# Reading a nanobody interface with an archaeal DUF91 protein

The target is a DUF91 domain-containing protein from Archaea.

Target sequence: MNREKELLYRFIATKRIRGKWMREVPINRLNGKDPWENCLGFRIDAVCIALDGTLWLIEVKRELTRELLGQILTDSYLVHSKHRKAVIVDEVDQQMEEIFRHFDIEVFEV

Starting nanobody, numbered sequentially along the chain: QVQLVESGGGLVQPGGSLRLSCAASGFTLRKYLTYWVRQAPGKGPEWLSHMSEGTNETKYTDSVKGRFTISRDNAKNTLYLQMNSLKPDDTAVYYCVALDTNTLSFPYWGQGTQVTVSS

The two are predicted to dock like this:
């Protein structure tokens, strides 16, 4: 099992966000059905429809990086429905965490 | 009815050994990703070890590597944690956790068993 799967499964097991979890979700699946819609073929590492109805878009990495920030912001831009953003990481740099939170991205260390 | 029940905790001297058991009912443990997790007073949960569903693939956190061994007896539907060379820092409540990686819903937790390592 690769490290990103390991982090995701550990986070799910914590029950910090409870709901219906799905992995490797194509963005067009979240935007409803349109045969001509093109979301650049992107997929999100994980999505959770929480018990309170909140749609969570989640990317998983070992650490907070500029690439991770770009990835989650791109996902968020392409998803039409109201949603929240989060990242799940192994290690947290405090300065990077402040940047992510500035963009309204929750940071979960597992 | 799904249930995980831990047992085998207790008081032990430093350097001693214990074997924890986690008996599962209501589901087949081999089909689940399983963990041992401990929580010491004043600390966050520590994810010690896991065993992947369907295989014998195991991983350990550095603090227990070489001292603790996770195993599963499929006939008894039971997960084990063999703990050797116990230290006072191992004092915690130990939980087993099971997650169905196909549905990713309803992670099951046992109620925990106390392990106390003290002279």
């Amino acid at each position: 099992m690769n490290r990103e799967k390991e982090l995701l499964y550990r986070f799910i097991a914590t029950k910090r966000i409870r709901g219906k979890w799905m992995r490797e979700v194509p963005i067009n699946r979240l935007n409803g059905k349109d045969p001509w819609e093109n979301c650049l073929g992107f997929r999100i590492d994980a999505v959770c429809i929480a018990l309170d109805g909140t749609l969570w878009l989640i990317e998983v990495k070992r650490e907070l990086t500029r690439e991770l920030l770009g990835q989650i912001l791109t996902d968020s831009y392409l998803v039409h429905s109201k949603h929240r953003k989060a990242v799940i990481v192994d290690e947290v740099d405090q300065q990077m965490e402040e940047i992510f939170r500035h963009f309204d991205i929750e940071v979960f260390e597992v | 009815q799904v249930q995980l029940v831990e047992s085998g905790g207790g008081l032990v001297q430093p350097g001693g050994s214990l074997r924890l058991s986690c008996a599962a009912s209501g589901f087949t443990l081999r089909k689940y990703l399983t963990y041992w997790v401990r929580q010491a007073p004043g600390k966050g949960p520590e994810w010690l070890s896991h065993m992947s569903e369907g295989t014998n693939e195991t991983k350990y956190t550095d603090s227990v590597k070489g001292r603790f061994t996770i195993s599963r007896d499929n006939a008894k539907n039971t997960l084990y944690l063999q703990m050797n060379s116990l230290k006072p820092d191992d004092t915690a409540v130990y939980y087993c956790v099971a997650l169905d990686t196909n549905t990713l819903s309803f992670p099951y937790w046992g109620q925990g068993t106390q392990v106390t390592v003290s002279s």

Every structure and outcome described here comes from computational prediction, and none rests on a measured affinity.

## The binder's loops at target M1 and the neighboring helix

The first variant carries E57M in the binder's CDR2, and its predicted binding is weaker than that of its parent, the starting design. E57 makes a hydrogen bond to the backbone of target M1, whereas the methionine variant cannot be placed reliably on the target. Methionine is a poor hydrogen-bond partner, so losing that link is a plausible cause. The parent is kept.

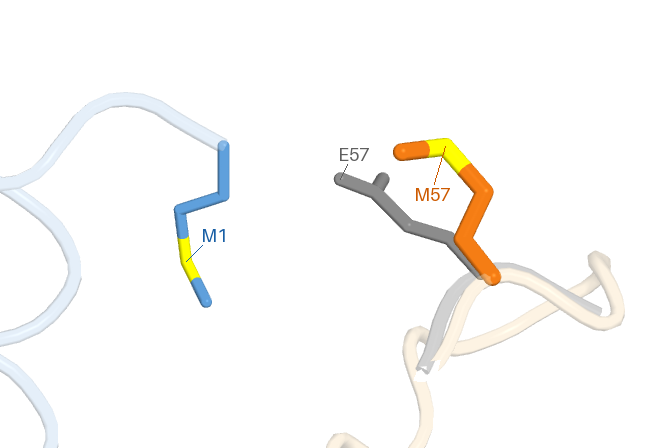
E57M near target M1, overlaid on the parent's pose, with the old side chain gray, the new one orange and the target blue. Throughout, dashed lines are the polar contacts of just the one model drawn; the text goes by what most predictions agree on, which may be fewer bonds.

T101I, in CDR3, also comes out behind in the prediction and is dropped. T101 rests against the ring of target Y9, and with isoleucine the binding arrangement becomes uncertain. Both side chains branch at the beta carbon, so threonine's smaller size or its hydroxyl may be what matters.

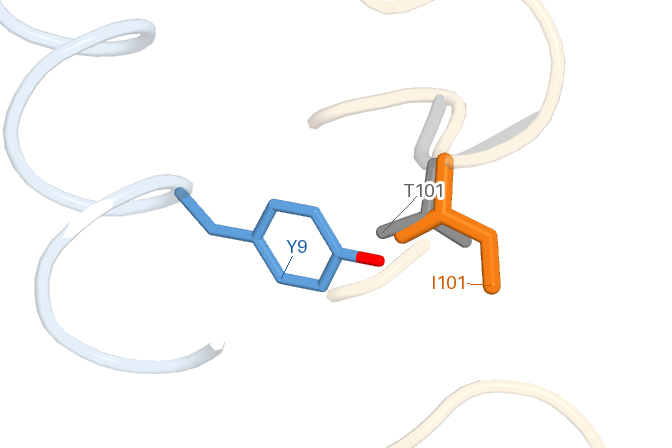
T101I beside target Y9.

The CDR1 change Y35D is computed to be strongly unfavorable. Binder Y35 only grazes Y9, R10 and A13 on the target helix, yet the aspartate variant has no dependable pose. An acid might seem a natural partner for R10, but aspartate is short and costly to strip of water, and it probably leaves a gap where the ring was.

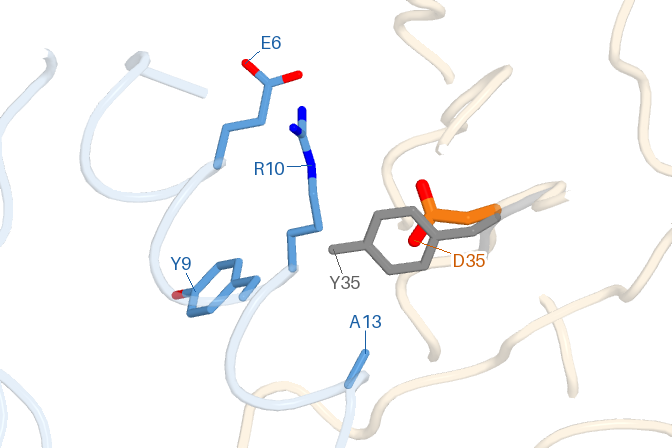
Y35D overlaid on the parent's pose, with target E6, Y9, R10 and A13.

Pairing Y35R with P107L in CDR3 gives a variant predicted to bind much worse. Besides the light contacts of Y35, this puts at risk those of P107, which lies against target A13 and K15 and forms a backbone hydrogen bond with K15. The new contacts cannot be read with confidence, and the loss cannot be divided between the changes.

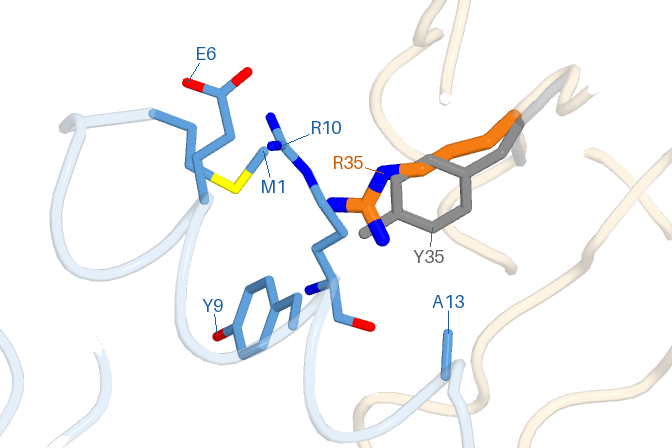
Y35R overlaid on the parent's pose, with target M1, E6, Y9, R10 and A13.

With T101R, predicted binding is far weaker. The compact threonine against target Y9 gives way to a long, charged side chain, and no clear binding mode emerges. Arginine can stack on aromatic rings, but this result and T101I together suggest that the position has little room for anything larger.

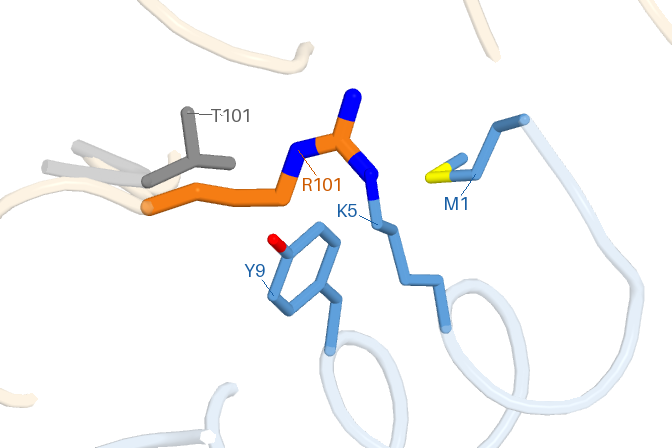
T101R overlaid on the parent's pose, with target M1, K5 and Y9.

K59Y in CDR2 and V97A in CDR3 are together predicted to destabilize the complex greatly. In the parent, K59 lies along target E6 and forms a salt bridge with it, while V97 just brushes target A13. Tyrosine cannot supply that positive charge, which makes it a reasonable suspect, but the variant's pose is unresolved and neither change is tested alone. The starting design remains the parent.

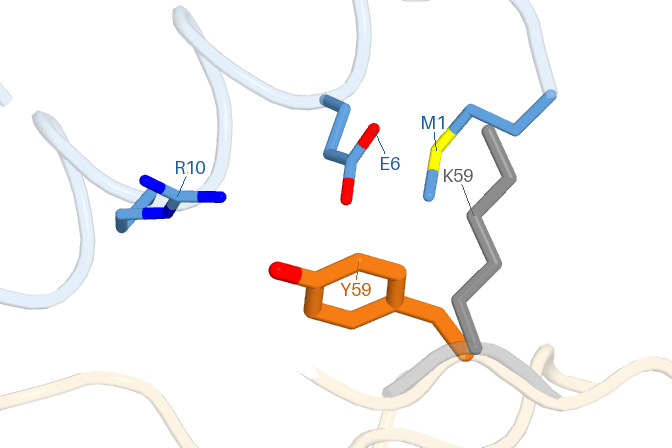
K59Y overlaid on the parent's pose, with target M1, E6 and R10.

S52E, also in CDR2, comes out ahead in the prediction. S52 has no consistent contact with the target, but E52 lies against target M1 and hydrogen-bonds to its backbone. The longer side chain seems to span a gap that serine cannot, offering methylene groups for packing and a carboxylate to accept a hydrogen bond. This variant becomes the parent.

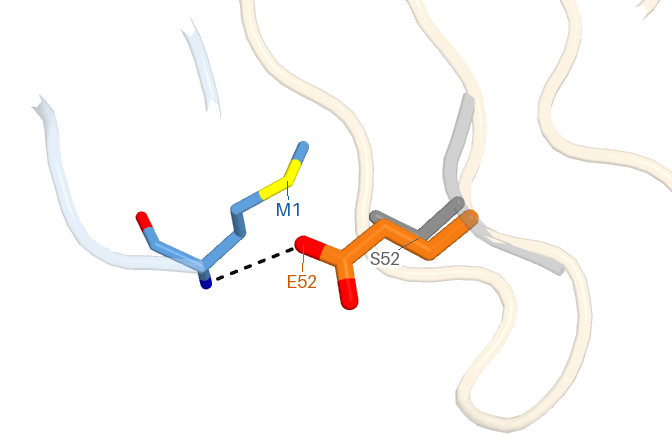
S52E beside target M1.

## The nonpolar surface around target Y9, I12 and A13

Adding E53P in CDR2 and P107V in CDR3 makes predicted binding stronger again. Position 53 makes no lasting target contact as either residue. V107 keeps proline's contacts with target A13 and K15, including the backbone hydrogen bond, and also reaches target I12, while binder L99 loses its own contact with I12.

Valine may fit the end of the helix better, and proline, which restricts the backbone, may steady CDR2. Since the changes arrive together, neither can take the credit, and both pass into the new parent.

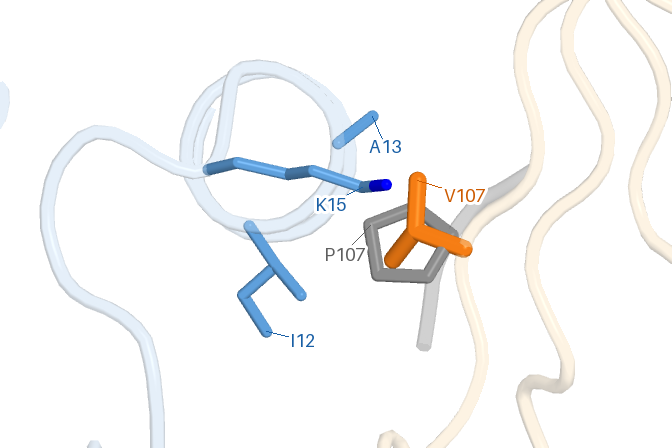
P107V with target I12, A13 and K15.

L33W, in CDR1, is predicted to bind much worse than this parent. L33 touches both M1 and Y9 of the target, and with tryptophan the binder finds no well-defined position. A rigid double ring is probably too large for the space that leucine fills.

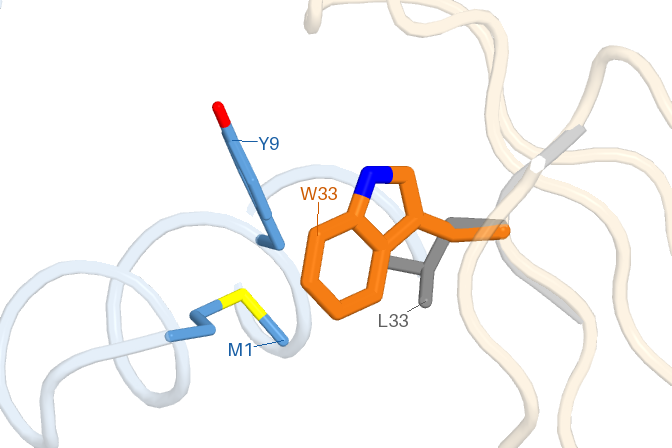
L33W overlaid on the parent's pose, with target M1 and Y9.

The combination of H50A in CDR2 and L99Y in CDR3 falls far behind in the prediction. H50 sits against target M1 and E6, and L99 against target Y9. Alanine may leave a hollow at one site while tyrosine crowds the other, but the variant yields no trustworthy structure, and the pair does not separate these effects.

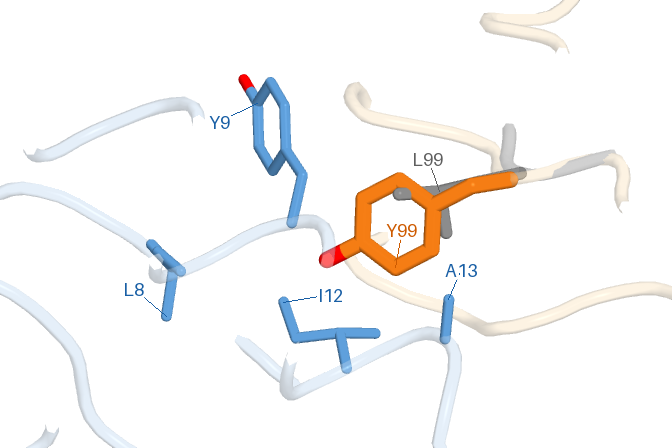
L99Y overlaid on the parent's pose, with target L8, Y9, I12 and A13.

V107L on its own is computed to be highly unfavorable. Valine's contacts with target I12, A13 and K15 give way to an uncertain pose. Leucine is hydrophobic too, so shape is the likelier problem: valine and proline hold their bulk near the main chain, whereas leucine projects farther and could pry apart the backbone hydrogen bond to K15. The same difficulty may have affected the earlier variant containing P107L.

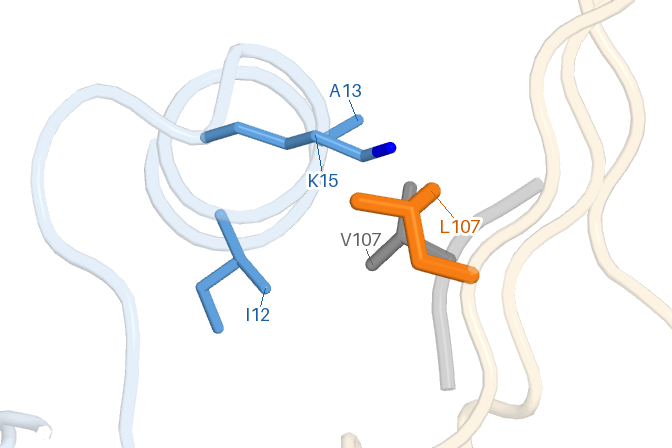
V107L with target I12, A13 and K15.

L99R is predicted to destabilize the complex severely, and the parent stays as it is. Leucine offers target Y9 a compact nonpolar surface, while the arginine variant cannot be positioned with confidence. Extra length and a charge that is hard to bury could both contribute.

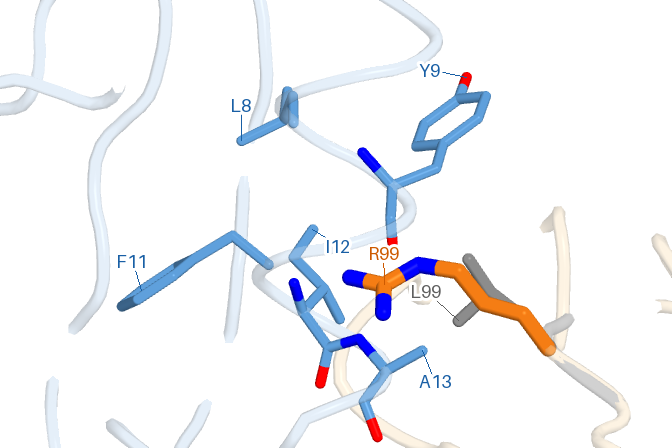
L99R overlaid on the parent's pose, with target L8, Y9, F11, I12 and A13.

Back in CDR1, Y35W is predicted to bind better. In this parent Y35 merely skims target Y9 and R10, but W35 settles against both and against A13 too. The broader ring appears to fill space that tyrosine leaves open along the helix, a reading consistent with the losses in variants carrying aspartate or arginine here. Compare L33W: tryptophan is favored where the old contact is loose and disfavored where leucine already makes close contact. Y35W joins S52E, E53P and P107V in the parent.

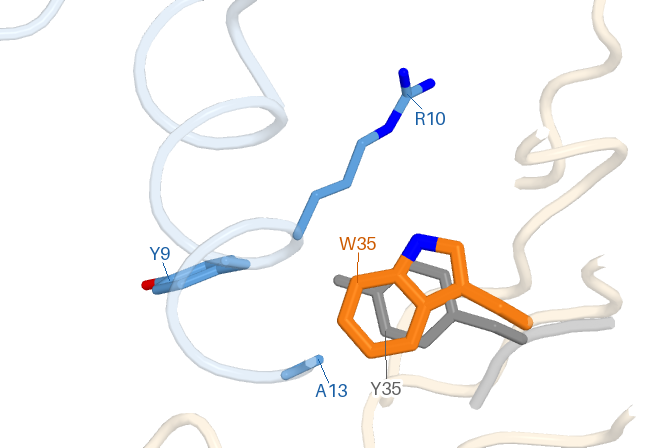
Y35W with target Y9, R10 and A13.

L99Y, now tried alone, makes predicted binding much weaker. The leucine contact with target Y9 is replaced by no reliable arrangement, perhaps because the larger ring does not fit. At least in this parent, tyrosine at 99 causes a large loss without H50A, and the effect of H50A itself remains unknown.

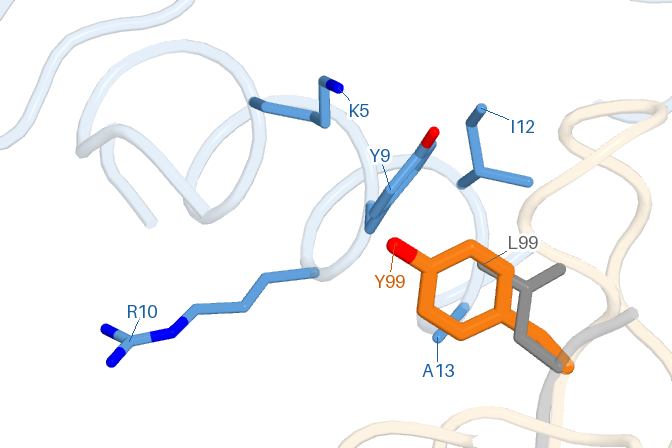
L99Y overlaid on the parent's pose, with target K5, Y9, R10, I12 and A13.

## The side chains surrounding target M1 and Y9

E52D, in CDR2, comes out behind in the prediction and is not kept. Glutamate lies against target M1 and hydrogen-bonds to its backbone, whereas aspartate makes only a glancing contact. The charge is the same and the side chain is one methylene shorter, which points to reach as the requirement, just as the comparison with serine does.

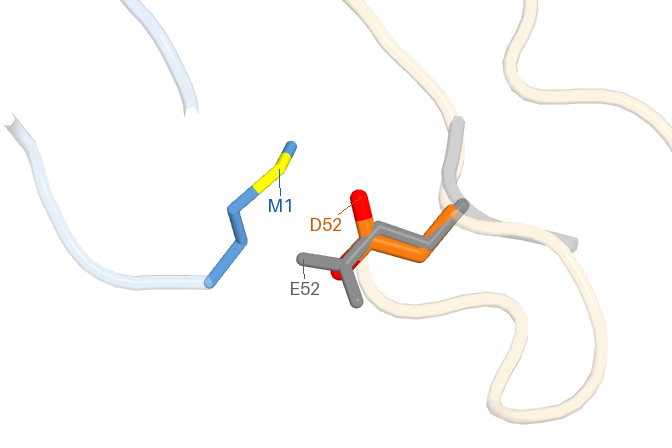
E52D beside target M1.

The CDR3 pair V97M and T101A is computed to be very unfavorable. V97 lies just within reach of target A13 and T101 leans on target Y9, but the variant's contacts are undetermined. Methionine could crowd the helix and alanine could withdraw support from Y9, and either or both might account for the result.

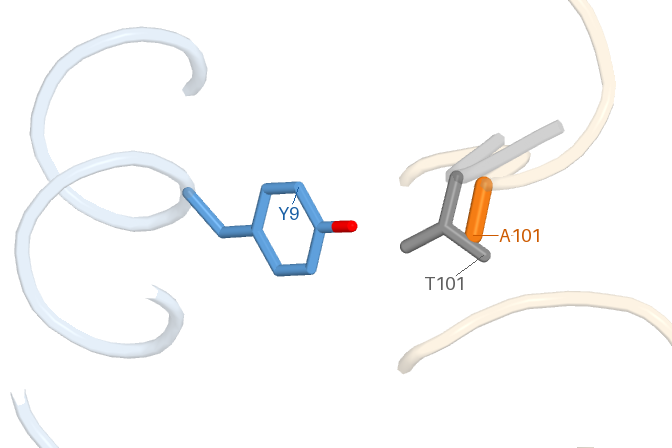
T101A overlaid on the parent's pose, with target Y9.

E57I, in CDR2, leaves predicted binding about the same, so the parent is retained. By now E57 only brushes target M1, without its original hydrogen bond, and I57 has no persistent contact. The contrast with E57M may arise because binder E52 now bonds to the M1 backbone, leaving less to lose at 57, although the two replacements also differ. A position's importance can depend on its neighbors.

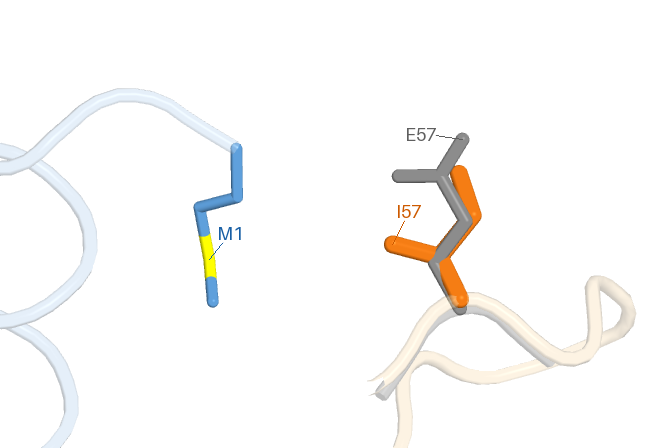
E57I near target M1.

A variant with L33H in CDR1 and N102D in CDR3 is predicted to bind far worse. H33 still contacts target M1 and Y9, and position 102 has no regular target contact before or after. The differences appear elsewhere. Binder W35 gains a hydrogen bond to target E6 but loses contact with A13, binder K59 trades its salt bridge with E6 for a hydrogen bond to the M1 backbone, and binder T101 no longer rests on Y9.

The new hydrogen bonds apparently do not repay the lost packing and charge pairing. Which change drives the rearrangement is unresolved, and neither is kept.

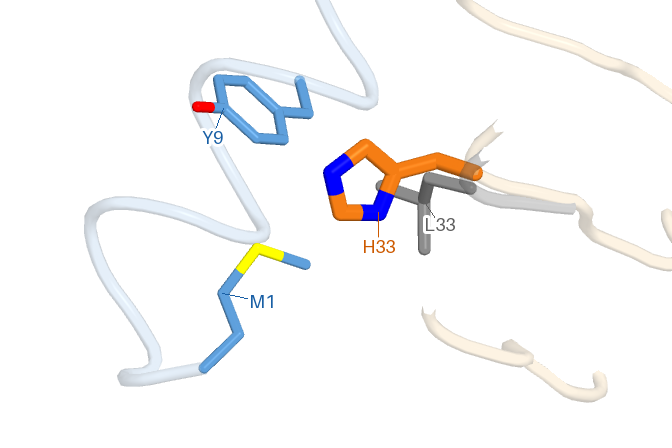
L33H with target M1 and Y9.

With L99I in CDR3, predicted binding is much weaker. L99 contacts target Y9, while the isoleucine variant has no convincing placement, so contacts alone do not explain the size of the loss. The two residues are isomers, and moving the branch nearer the backbone may upset the packing or the loop's shape. Taken with arginine and tyrosine, this suggests a site closely matched to leucine.

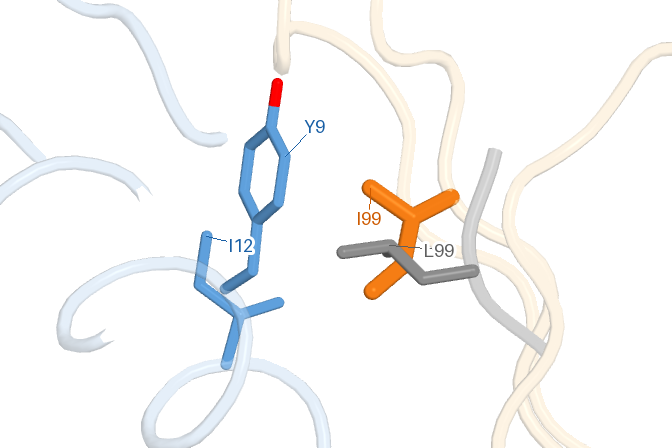
L99I with target Y9 and I12.

## The whole interface

The best design overall carries Y35W, S52E, E53P and P107V. It is predicted to bind far better than the starting nanobody, and its interface is modelled with confidence.

Final sequence: QVQLVESGGGLVQPGGSLRLSCAASGFTLRKYLTWWVRQAPGKGPEWLSHMEPGTNETKYTDSVKGRFTISRDNAKNTLYLQMNSLKPDDTAVYYCVALDTNTLSFVYWGQGTQVTVSS

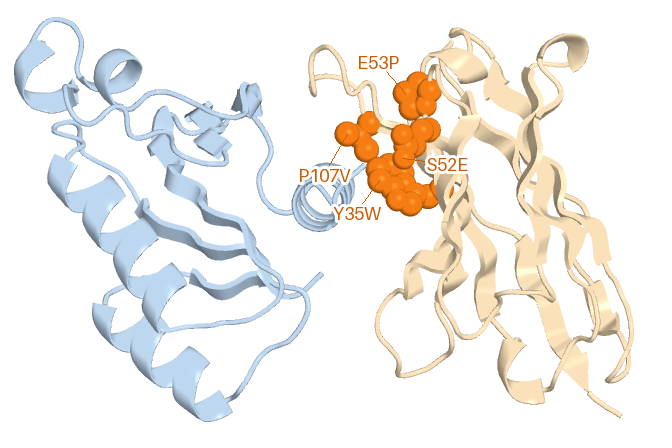
The final complex, with the target pale blue, the binder pale orange and the side chains that differ from the start shown as orange spheres.

The predictions favor a closely fitted, largely nonpolar surface against the target helix. Binder position 35 does best with a broad aromatic, tryptophan, covering target Y9, R10 and A13. Around Y9, the preferred binder residues are leucine at 33 and 99 and the small threonine at 101. At 107, compact valine meets target I12, A13 and K15 while preserving the backbone hydrogen bond. Binder W47 against target R10 and A13, binder L104 against target Y9, I12, W21 and R23, and binder W109 hydrogen-bonded to the A13 backbone complete this surface, though these positions are never varied.

Near target M1, the predictions favor a hydrogen-bond acceptor long enough to reach the backbone, supplied by glutamate at binder position 52. With that in place, position 57 tolerates isoleucine. Binder H50 against target M1 and E6, and the positive K59 paired with E6, seem worth keeping, although each is changed only in combination.

The predictions argue against extra bulk at binder positions 33, 101 and 107, charged residues at 35, a shorter side chain at 52, and even a conservative replacement of L99. Added size is favored where it appears to close a gap, as at 35 and 52, while side chains already resting against the helix leave little freedom of shape.